# Side-chain swaps in a nanobody against a thioesterase-like protein

The starting design is a nanobody modelled with its CDR3 loop lying along a strand of the target, a fluoroacetyl-CoA-specific thioesterase-like domain-containing protein from Bacillales. All structures and outcomes here come from computational prediction rather than measurement.

Target: MNVATGQSVVMTHIVEEKDLATNWRNDVPVLATPILLWLSEIACMKAIEQEISTDMMTVGYSHHSRHQAASSLGEEVTITATLTRVENKKLCFDVVAHDTNGEIFKGEHERFLIDKNKFLEKLSKKERRNG

Starting nanobody: QVQLVESGGGLVQAGDSLTLSCAASGRTSSISIMGWFRQHPGKEREFVASINVIIPKKYYADSVKGRFTISRDDVKNMVYLQMNSLKPEDTAVYYCAAQKEVRVSMSGSPDYYWGQGTQVTVSS

Predicted starting complex, target first:
């Protein structure tokens, strides 16, 4: 398992109707912030996917970011994720996104590297206590 | 296909400077990230520096910040690593690396392309 700083990806996405803030109780037909946060997580996962074993996965822990500009339906958004720090099981990423008009999003995202089997076992114990 | 060829390695003394070059050839049009990794004897490859060719963003490993500078000549399709204030612990094989952009709809991770490496040896 060789997760190392500098692992990175550039990911592109064309804004679709389902991505618009109008689906999130806003009247403005632009790329919704929750969708951009989701795309940022996908980019972070793709940046390190080849370096983790099938027994392991990552789960989202935190975001600290700003969505600074709007993107319209049909615009191409480019998301760059780079692993910048590894603190034990915590993976820290820089994320930046652009559309054709410039930077639209900037921030950091943290994910925890976990063992799939141990996570599922822990979840099963919670269900038994509640049942 | 992308081919990467490093040059500029060699034997230098501690405190010296050295510039590594990497030439990319082949199907280079969608290269989005270029960078440098190094491998010390008996150790795994570690990150040194990278540059995003889509947005002008550079990253450096903590061990080289302030001493190394990555740069790019997009006309020549070249990436450079300026290494100043070299230390014996910088002794390694240095590899150029490149990555192409991916779309969110594509499954899987982007592939890395690697050069064959160039030896840098820093004597005390």
């Amino acid at each position: 398992m060789n997760v190392a700083t500098g692992q990175s990806v550039v990911m592109t996405h064309i804004v679709e109707e389902k991505d618009l803030a109008t689906n999130w109780r806003n009247d403005v037909p632009v790329l919704a912030t929750p969708i951009l946060l989701w795309l940022s997580e996908i980019a972070c996962m793709k940046a390190i996917e080849q370096e983790i074993s099938t027994d392991m996965m990552t789960v989202g822990y935190s975001h600290h970011s700003r969505h600074q500009a709007a993107s319209s339906l049909g615009e191409e958004v480019t998301i760059t994720a780079t692993l910048t720090r590894v603190e034990n099981k915590k993976l820290c990423f820089d994320v930046v996104a652009h559309d054709t008009n410039g930077e639209i999003f900037k921030g950091e995202h943290e994910r925890f590297l976990i063992d799939k089997n141990k996570f599922l076992e822990k979840l099963s114990k919670k269900e038994r206590r509640n049942g | 296909q992308v081919q990467l060829v490093e040059s500029g390695g060699g034997l230098v003394q501690a405190g010296d400077s050295l510039t590594l070059s990497c030439a990319a050839s082949g199907r280079t049009s969608s290269i989005s990230i270029m960078g440098w990794f190094r491998q010390h004897p008996g150790k795994e490859r570690e990150f040194v520096a990278s540059i995003n060719v889509i947005i002008p963003k550079k990253y450096y490993a903590d061990s080289v910040k302030g001493r190394f500078t990555i740069s790019r000549d997009d006309v020549k399709n070249m990436v450079y690593l300026q290494m100043n204030s070299l230390k014996p612990e910088d002794t390694a094989v240095y590899y150029c690396a490149a990555q192409k952009e991916v779309r969110v709809s594509m499954s899987g991770s982007p592939d890395y392309y690697w050069g064959q490496g160039t030896q840098v040896t820093v004597s005390s």

Numbering runs sequentially along each chain, without an antibody scheme. The binder's V102 and V104 pair backbone to backbone with the target strand at V10 and T12, and the rest of CDR3 reaches the target's helical K46 and Q50. CDR1 rests near target V10, while CDR2 covers the strands bearing T80, V96 and H98. Each variant is compared with the parent sequence, the best design so far.

## V104->N and D111->S

Problem: The binder's V104 lies against target M11, H13 and L39, and its D111 hydrogen-bonds to target Q50. Do V104->N and D111->S favour or disfavour binding?

Solution: They favour predicted binding, and the variant becomes the parent sequence. N104 keeps the packing and the backbone pairing with T12, and adds a hydrogen bond to H13. S111 only brushes Q50, and binder E44 loses its bond to target N2. A polar group suited to histidine plausibly helps, though neither swap is tested alone.

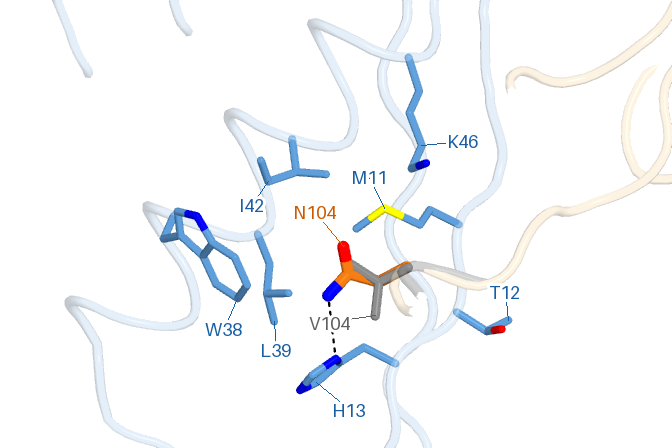
V104->N near target M11, H13 and L39, with the old side chain gray, the new one orange and target residues blue. The close-ups each come from a single predicted structure, whose polar contacts are dashed; the description keeps to bonds found in a majority of the models.

## I54->Q and I55->L

Problem: In CDR2, I54 touches target V10, and I55 touches target T80, V96 and H98. True or false: I54->Q with I55->L would outperform the parent sequence.

Solution: False, it is predicted to underperform, and the parent sequence stays. The model finds no reliable placement. Glutamine puts a polar amide where a hydrocarbon sat, possibly a greater disturbance than leucine's change of shape.

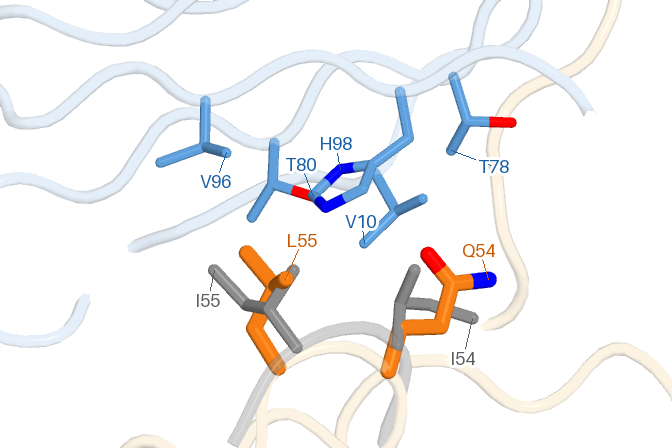
I54->Q and I55->L near target V10, T80, V96 and H98.

## S32->W and P110->L

Problem: The binder's S32 meets target V10. Its P110 rests on target V9 and K46, with a backbone hydrogen bond to Q50. How is binding affected by S32->W and P110->L?

Solution: Very negatively in the prediction, so both are dropped. No dependable pose emerges. Tryptophan may be too large beside V10, or CDR3 may need proline's rigid ring.

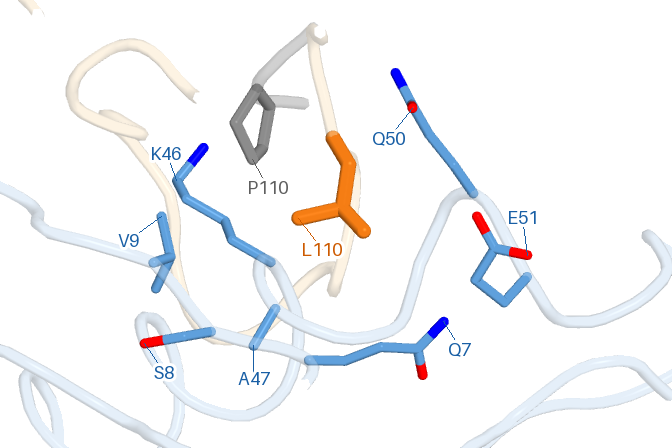
P110->L near target V9, K46 and Q50, with the variant laid onto the earlier design's pose.

## I33->T, R103->K and Y112->F

Problem: The binder's I33 covers target S8, V9 and V10. Its R103 grazes several target residues, including T12 and E76, and its Y112 has no steady partner. Does binding survive I33->T, R103->K and Y112->F intact?

Solution: No, predicted binding weakens sharply, and none is kept. The variant cannot be placed with confidence. Threonine offers the strand less hydrophobic surface than isoleucine, a possible cause that cannot be separated from the other swaps.

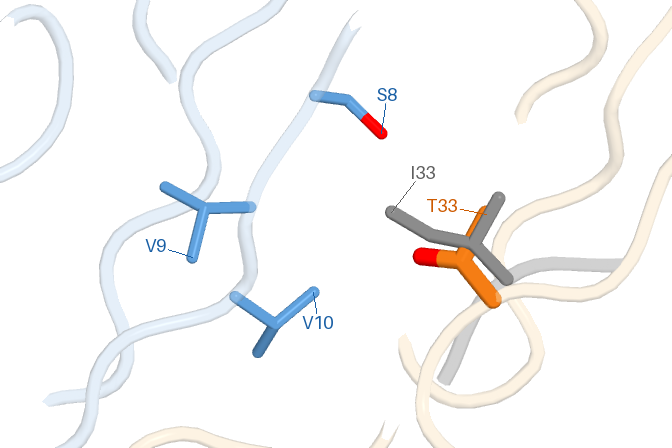
I33->T beside target S8, V9 and V10.

## S50->G and G108->F

Problem: The binder's S50 just reaches target G6, and the backbone of its G108 hydrogen-bonds to target K46. Would S50->G and G108->F strengthen the grip?

Solution: No, the modelled grip is far weaker, and the parent sequence stands. The pose is uncertain. Glycine allows backbone angles that phenylalanine resists, so the loop may lose its shape, although adding a glycine at 50 could also loosen CDR2.

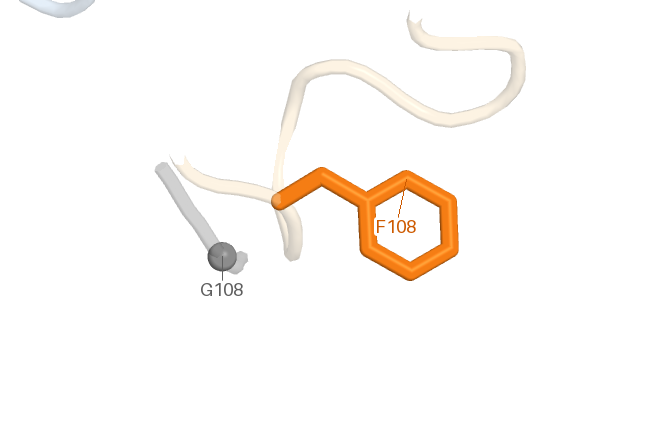
G108->F, with no target residue close enough to be drawn.

## S32->G and R103->P

Problem: The binder's S32 sits against target V10, while its R103 only skims target M11, T12, I14, K46 and E76. What verdict would you give S32->G with R103->P?

Solution: Favourable; predicted binding goes up, and both are carried forward. G32 and P103 touch the target only lightly. Binder S109 gains packing on K46, while V102 loses it on M11. These contacts hardly explain the gain, but proline may stiffen the backbone between the strand-pairing residues 102 and 104.

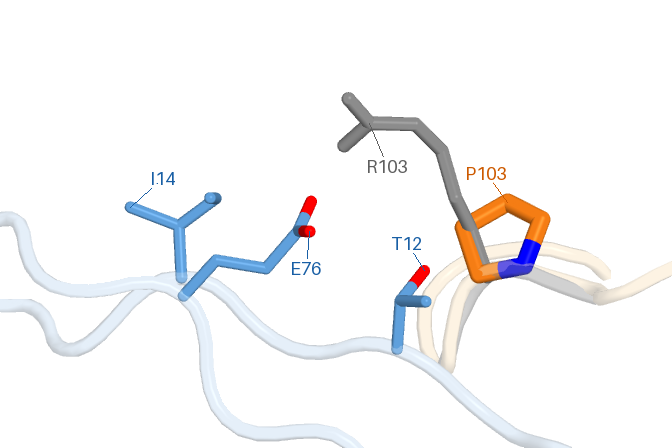
R103->P near target T12, I14 and E76.

## I55->L, V102->R and S109->P

Problem: The binder's I55 lies on target V96 and H98, and its V102 pairs with the backbone of V10 and T12. Its S109 hydrogen-bonds to target K46, E49 and Q50. Do I55->L, V102->R and S109->P favour or disfavour binding?

Solution: They strongly disfavour predicted binding and are discarded. No trustworthy pose remains. One suspect is arginine: branched valine suits a strand, whereas a long positive chain may crowd the pairing or repel nearby target K46.

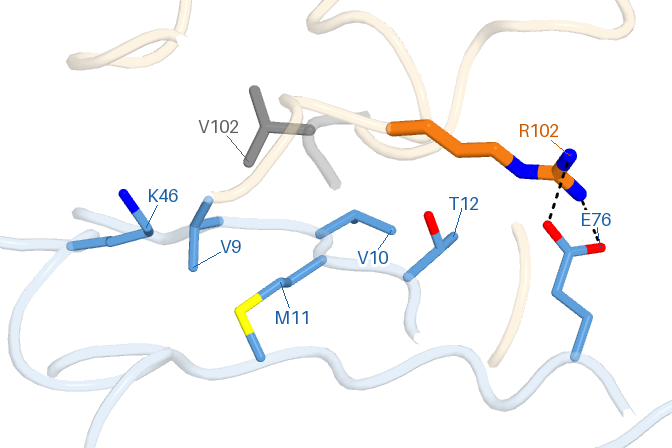
V102->R among target V10, M11, T12 and K46.

## I55->L and V102->R

Problem: Binder I55 again starts on target V96 and H98, and V102 on the backbone of V10 and T12. True or false: I55->L with V102->R would beat the parent sequence.

Solution: False, it is predicted to fall far short and is set aside. The placement is again unreliable, so the collapse does not require S109->P.

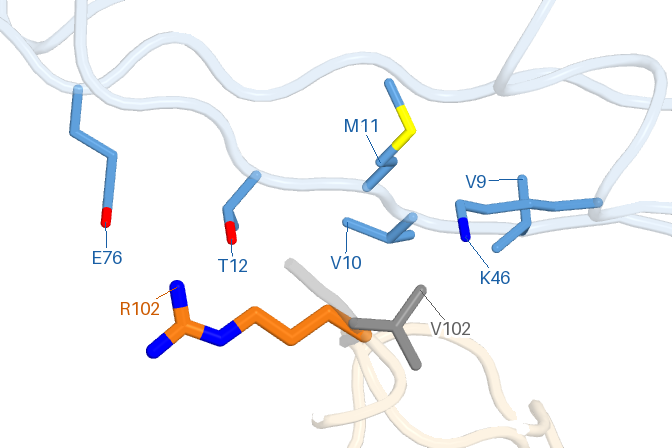
V102->R near target V10, T12 and K46, with the variant superposed on the earlier design's pose.

## I54->V and V102->R

Problem: The binder's I54 now leans on target H98, and its V102 pairs with target V10 and T12. How is binding affected by I54->V and V102->R?

Solution: Predicted binding drops steeply, leaving the parent sequence unchanged. The model cannot settle on a pose. Arginine at 102 is common to these last three variants, which points to disrupted strand pairing.

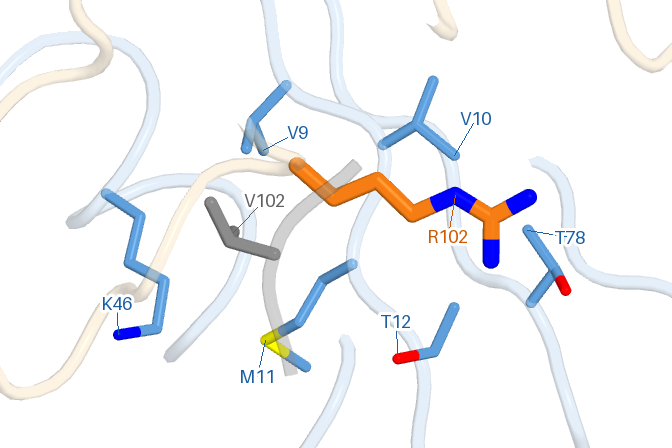
V102->R near target V10, M11 and T12, with the variant laid onto the earlier design's pose.

## I54->V and I55->L

Problem: Binder I54 contacts target H98, and I55 contacts both V96 and H98. Does binding survive I54->V and I55->L intact?

Solution: Yes, and it is predicted to improve, making this the parent sequence. V54 keeps H98, and L55 extends its contacts to target E103. Binder Q99 gains a hydrogen bond to the backbone of V10. Against that, I33 leaves S8 and V9, G108 loses its bond to K46, and E101 nears the like-charged target E76.

Modest hydrophobic side chains seem to suit this patch. The result also casts further suspicion on V102->R and I54->Q in the earlier variants.

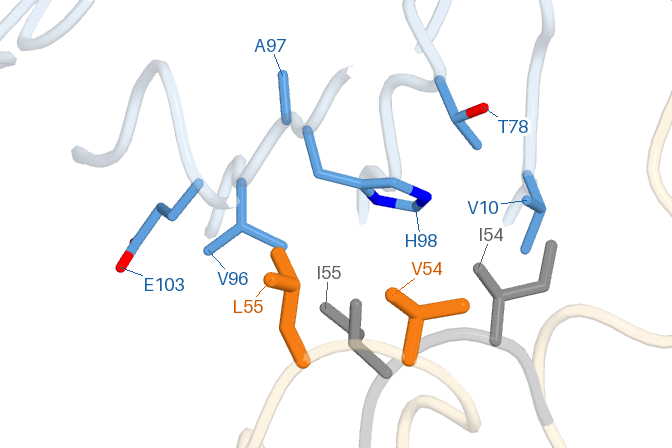
I54->V and I55->L near target V96, H98 and E103.

## N52->D and L55->Y

Problem: The binder's N52 hydrogen-bonds to target T80, and its L55 rests on target V96, H98 and E103. Would N52->D and L55->Y tighten the hold?

Solution: No, the computed hold is much weaker, and neither is adopted. There is no credible pose. Aspartate adds charge and lacks asparagine's hydrogen-bond donor, while tyrosine's ring may fit less well than leucine. Either could be responsible.

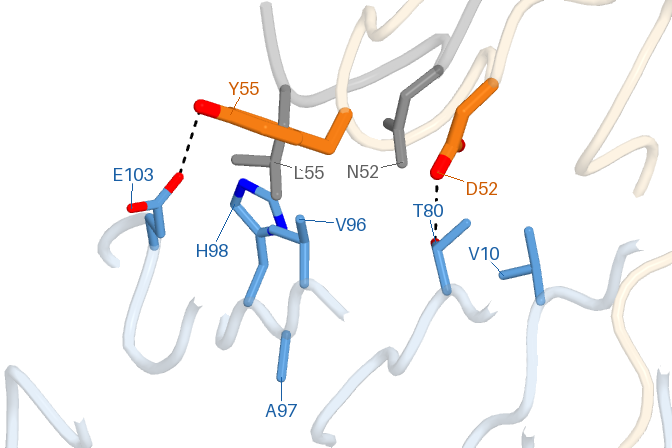
N52->D and L55->Y near target T80, V96, H98 and E103.

## V102->R, G108->R and S109->P

Problem: Binder V102 pairs with target V10 and T12, and G108 grazes K46 and E49. Binder S109 bonds to the backbone of K46 and touches Q50. What verdict would you give V102->R, G108->R and S109->P?

Solution: Very unfavourable; predicted binding goes far down, and the parent sequence remains. The pose is unresolved. The result fits the earlier trouble with R102, and R108 may add more positive charge near K46.

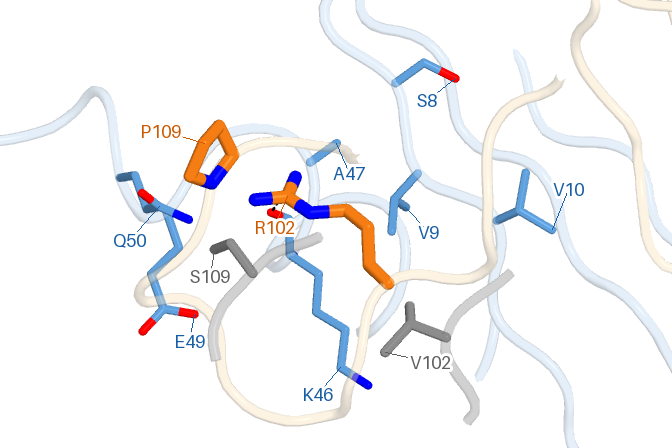
V102->R and S109->P near target V10, K46, E49 and Q50.

## V102->R and M106->D

Problem: The binder's V102 and M106 both bond through their backbones, the first to target V10 and T12, the second to K46. Do V102->R and M106->D favour or disfavour binding?

Solution: They heavily disfavour modelled binding and are not retained. Once more a variant carrying R102 has no convincing placement, so we learn little about aspartate at 106.

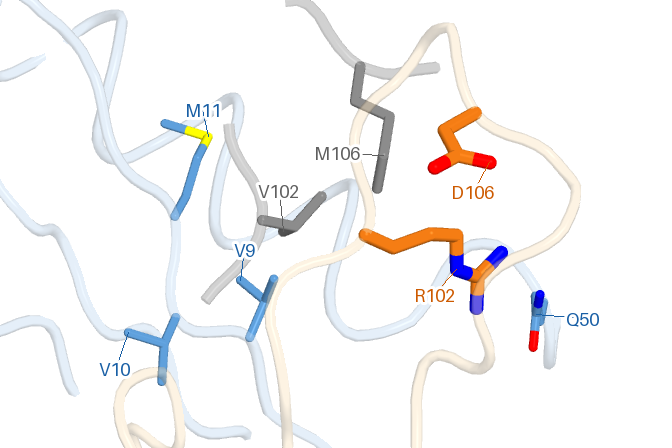
V102->R and M106->D with target V9, V10, M11 and Q50, the variant laid onto the earlier design's pose.

## N104->S, M106->D and S109->P

Problem: Binder N104 touches target M11 and bonds to T12 and H13. Binder M106 and S109 both bond to target K46, and S109 also touches Q50. True or false: N104->S, M106->D and S109->P together would outperform the parent sequence.

Solution: True, the variant is predicted to outperform it and takes its place. S104 keeps the existing bonds, packs against H13 and adds a bond to the backbone of T12. D106 preserves the backbone bond to K46. P109 stays on Q50 but gives up its bond to K46, while G108 regains one and I33 reaches target T80.

Serine may fit closer to the strand, aspartate may complement the lysine's charge, and proline may steady the loop. The credit cannot be divided among them.

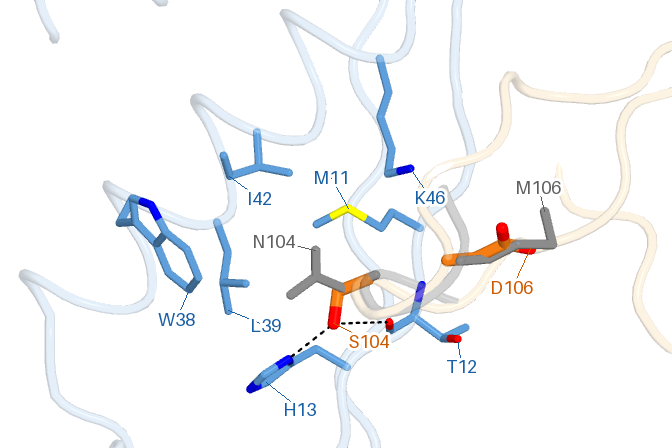
N104->S and M106->D near target M11, T12, H13 and K46.

## L55->Y, P103->Y and D106->L

Problem: The binder's L55 lies on target V96, H98 and E103. Its P103 brushes target M11, T12 and K46, and its D106 backbone bonds to K46. How is binding affected by L55->Y, P103->Y and D106->L?

Solution: Very negatively, by prediction, so the parent sequence is kept. Y55 hydrogen-bonds to target E103, Y103 packs on T12, and L106 retains the backbone bond. Binder I33 shifts from T80 to S8 and V9, and E101 gains a bond to T12, but V54 and K57 lose their packing on H98 and V96.

The contacts do not fully explain so large a drop. Tyrosine may displace its CDR2 neighbours, or losing proline may loosen CDR3.

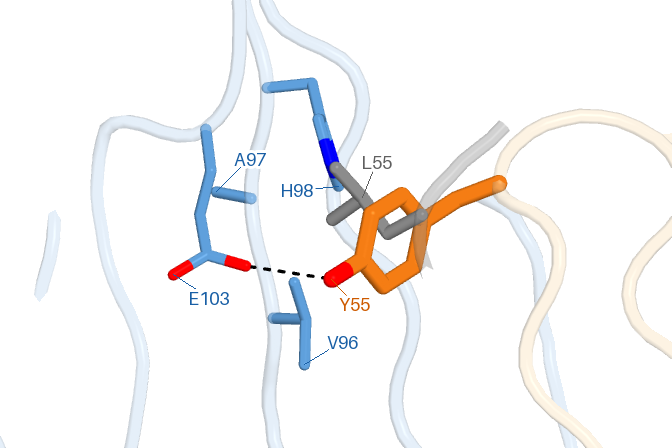
L55->Y beside target V96, H98 and E103.

## What the target wants from a binder

The best design carries S32->G, I54->V, I55->L, R103->P, V104->S, M106->D, S109->P and D111->S. It is predicted to bind far better than the start, with a confidently modelled interface.

Final nanobody: QVQLVESGGGLVQAGDSLTLSCAASGRTSSIGIMGWFRQHPGKEREFVASINVVLPKKYYADSVKGRFTISRDDVKNMVYLQMNSLKPEDTAVYYCAAQKEVPSSDSGPPSYYWGQGTQVTVSS

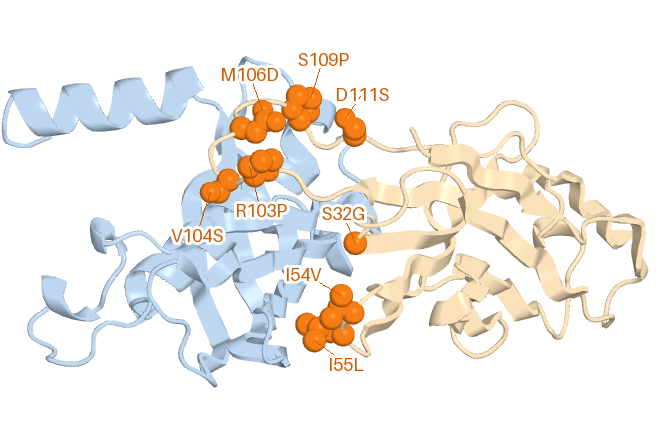
The final complex, with the target pale blue, the binder pale orange and side chains that differ from the start as orange spheres.

The predictions favour a CDR3 that pairs with the target strand from S8 to H13. That means valine at binder position 102, rigid proline at 103, and a small polar residue at 104 to bond with T12 and H13. Binder Q99 and Y112 add hydrogen bonds along this strand, with I33 and P110 packing against it. At the target helix, the backbones of binder D106 and G108 hold K46 while P109 rests on Q50.

On the neighbouring strands, the predictions favour compact hydrophobic residues at binder 54 and 55, over target V96 and H98. Polar partners flank them: binder N52 bonds to T80, K57 forms a salt bridge with D94, and Y59 hydrogen-bonds to that same aspartate.

They argue most consistently against arginine at binder 102, and more tentatively against tyrosine at 55, glutamine at 54, and large side chains at 32 or 108. Because every swap comes with others, these preferences remain inferences.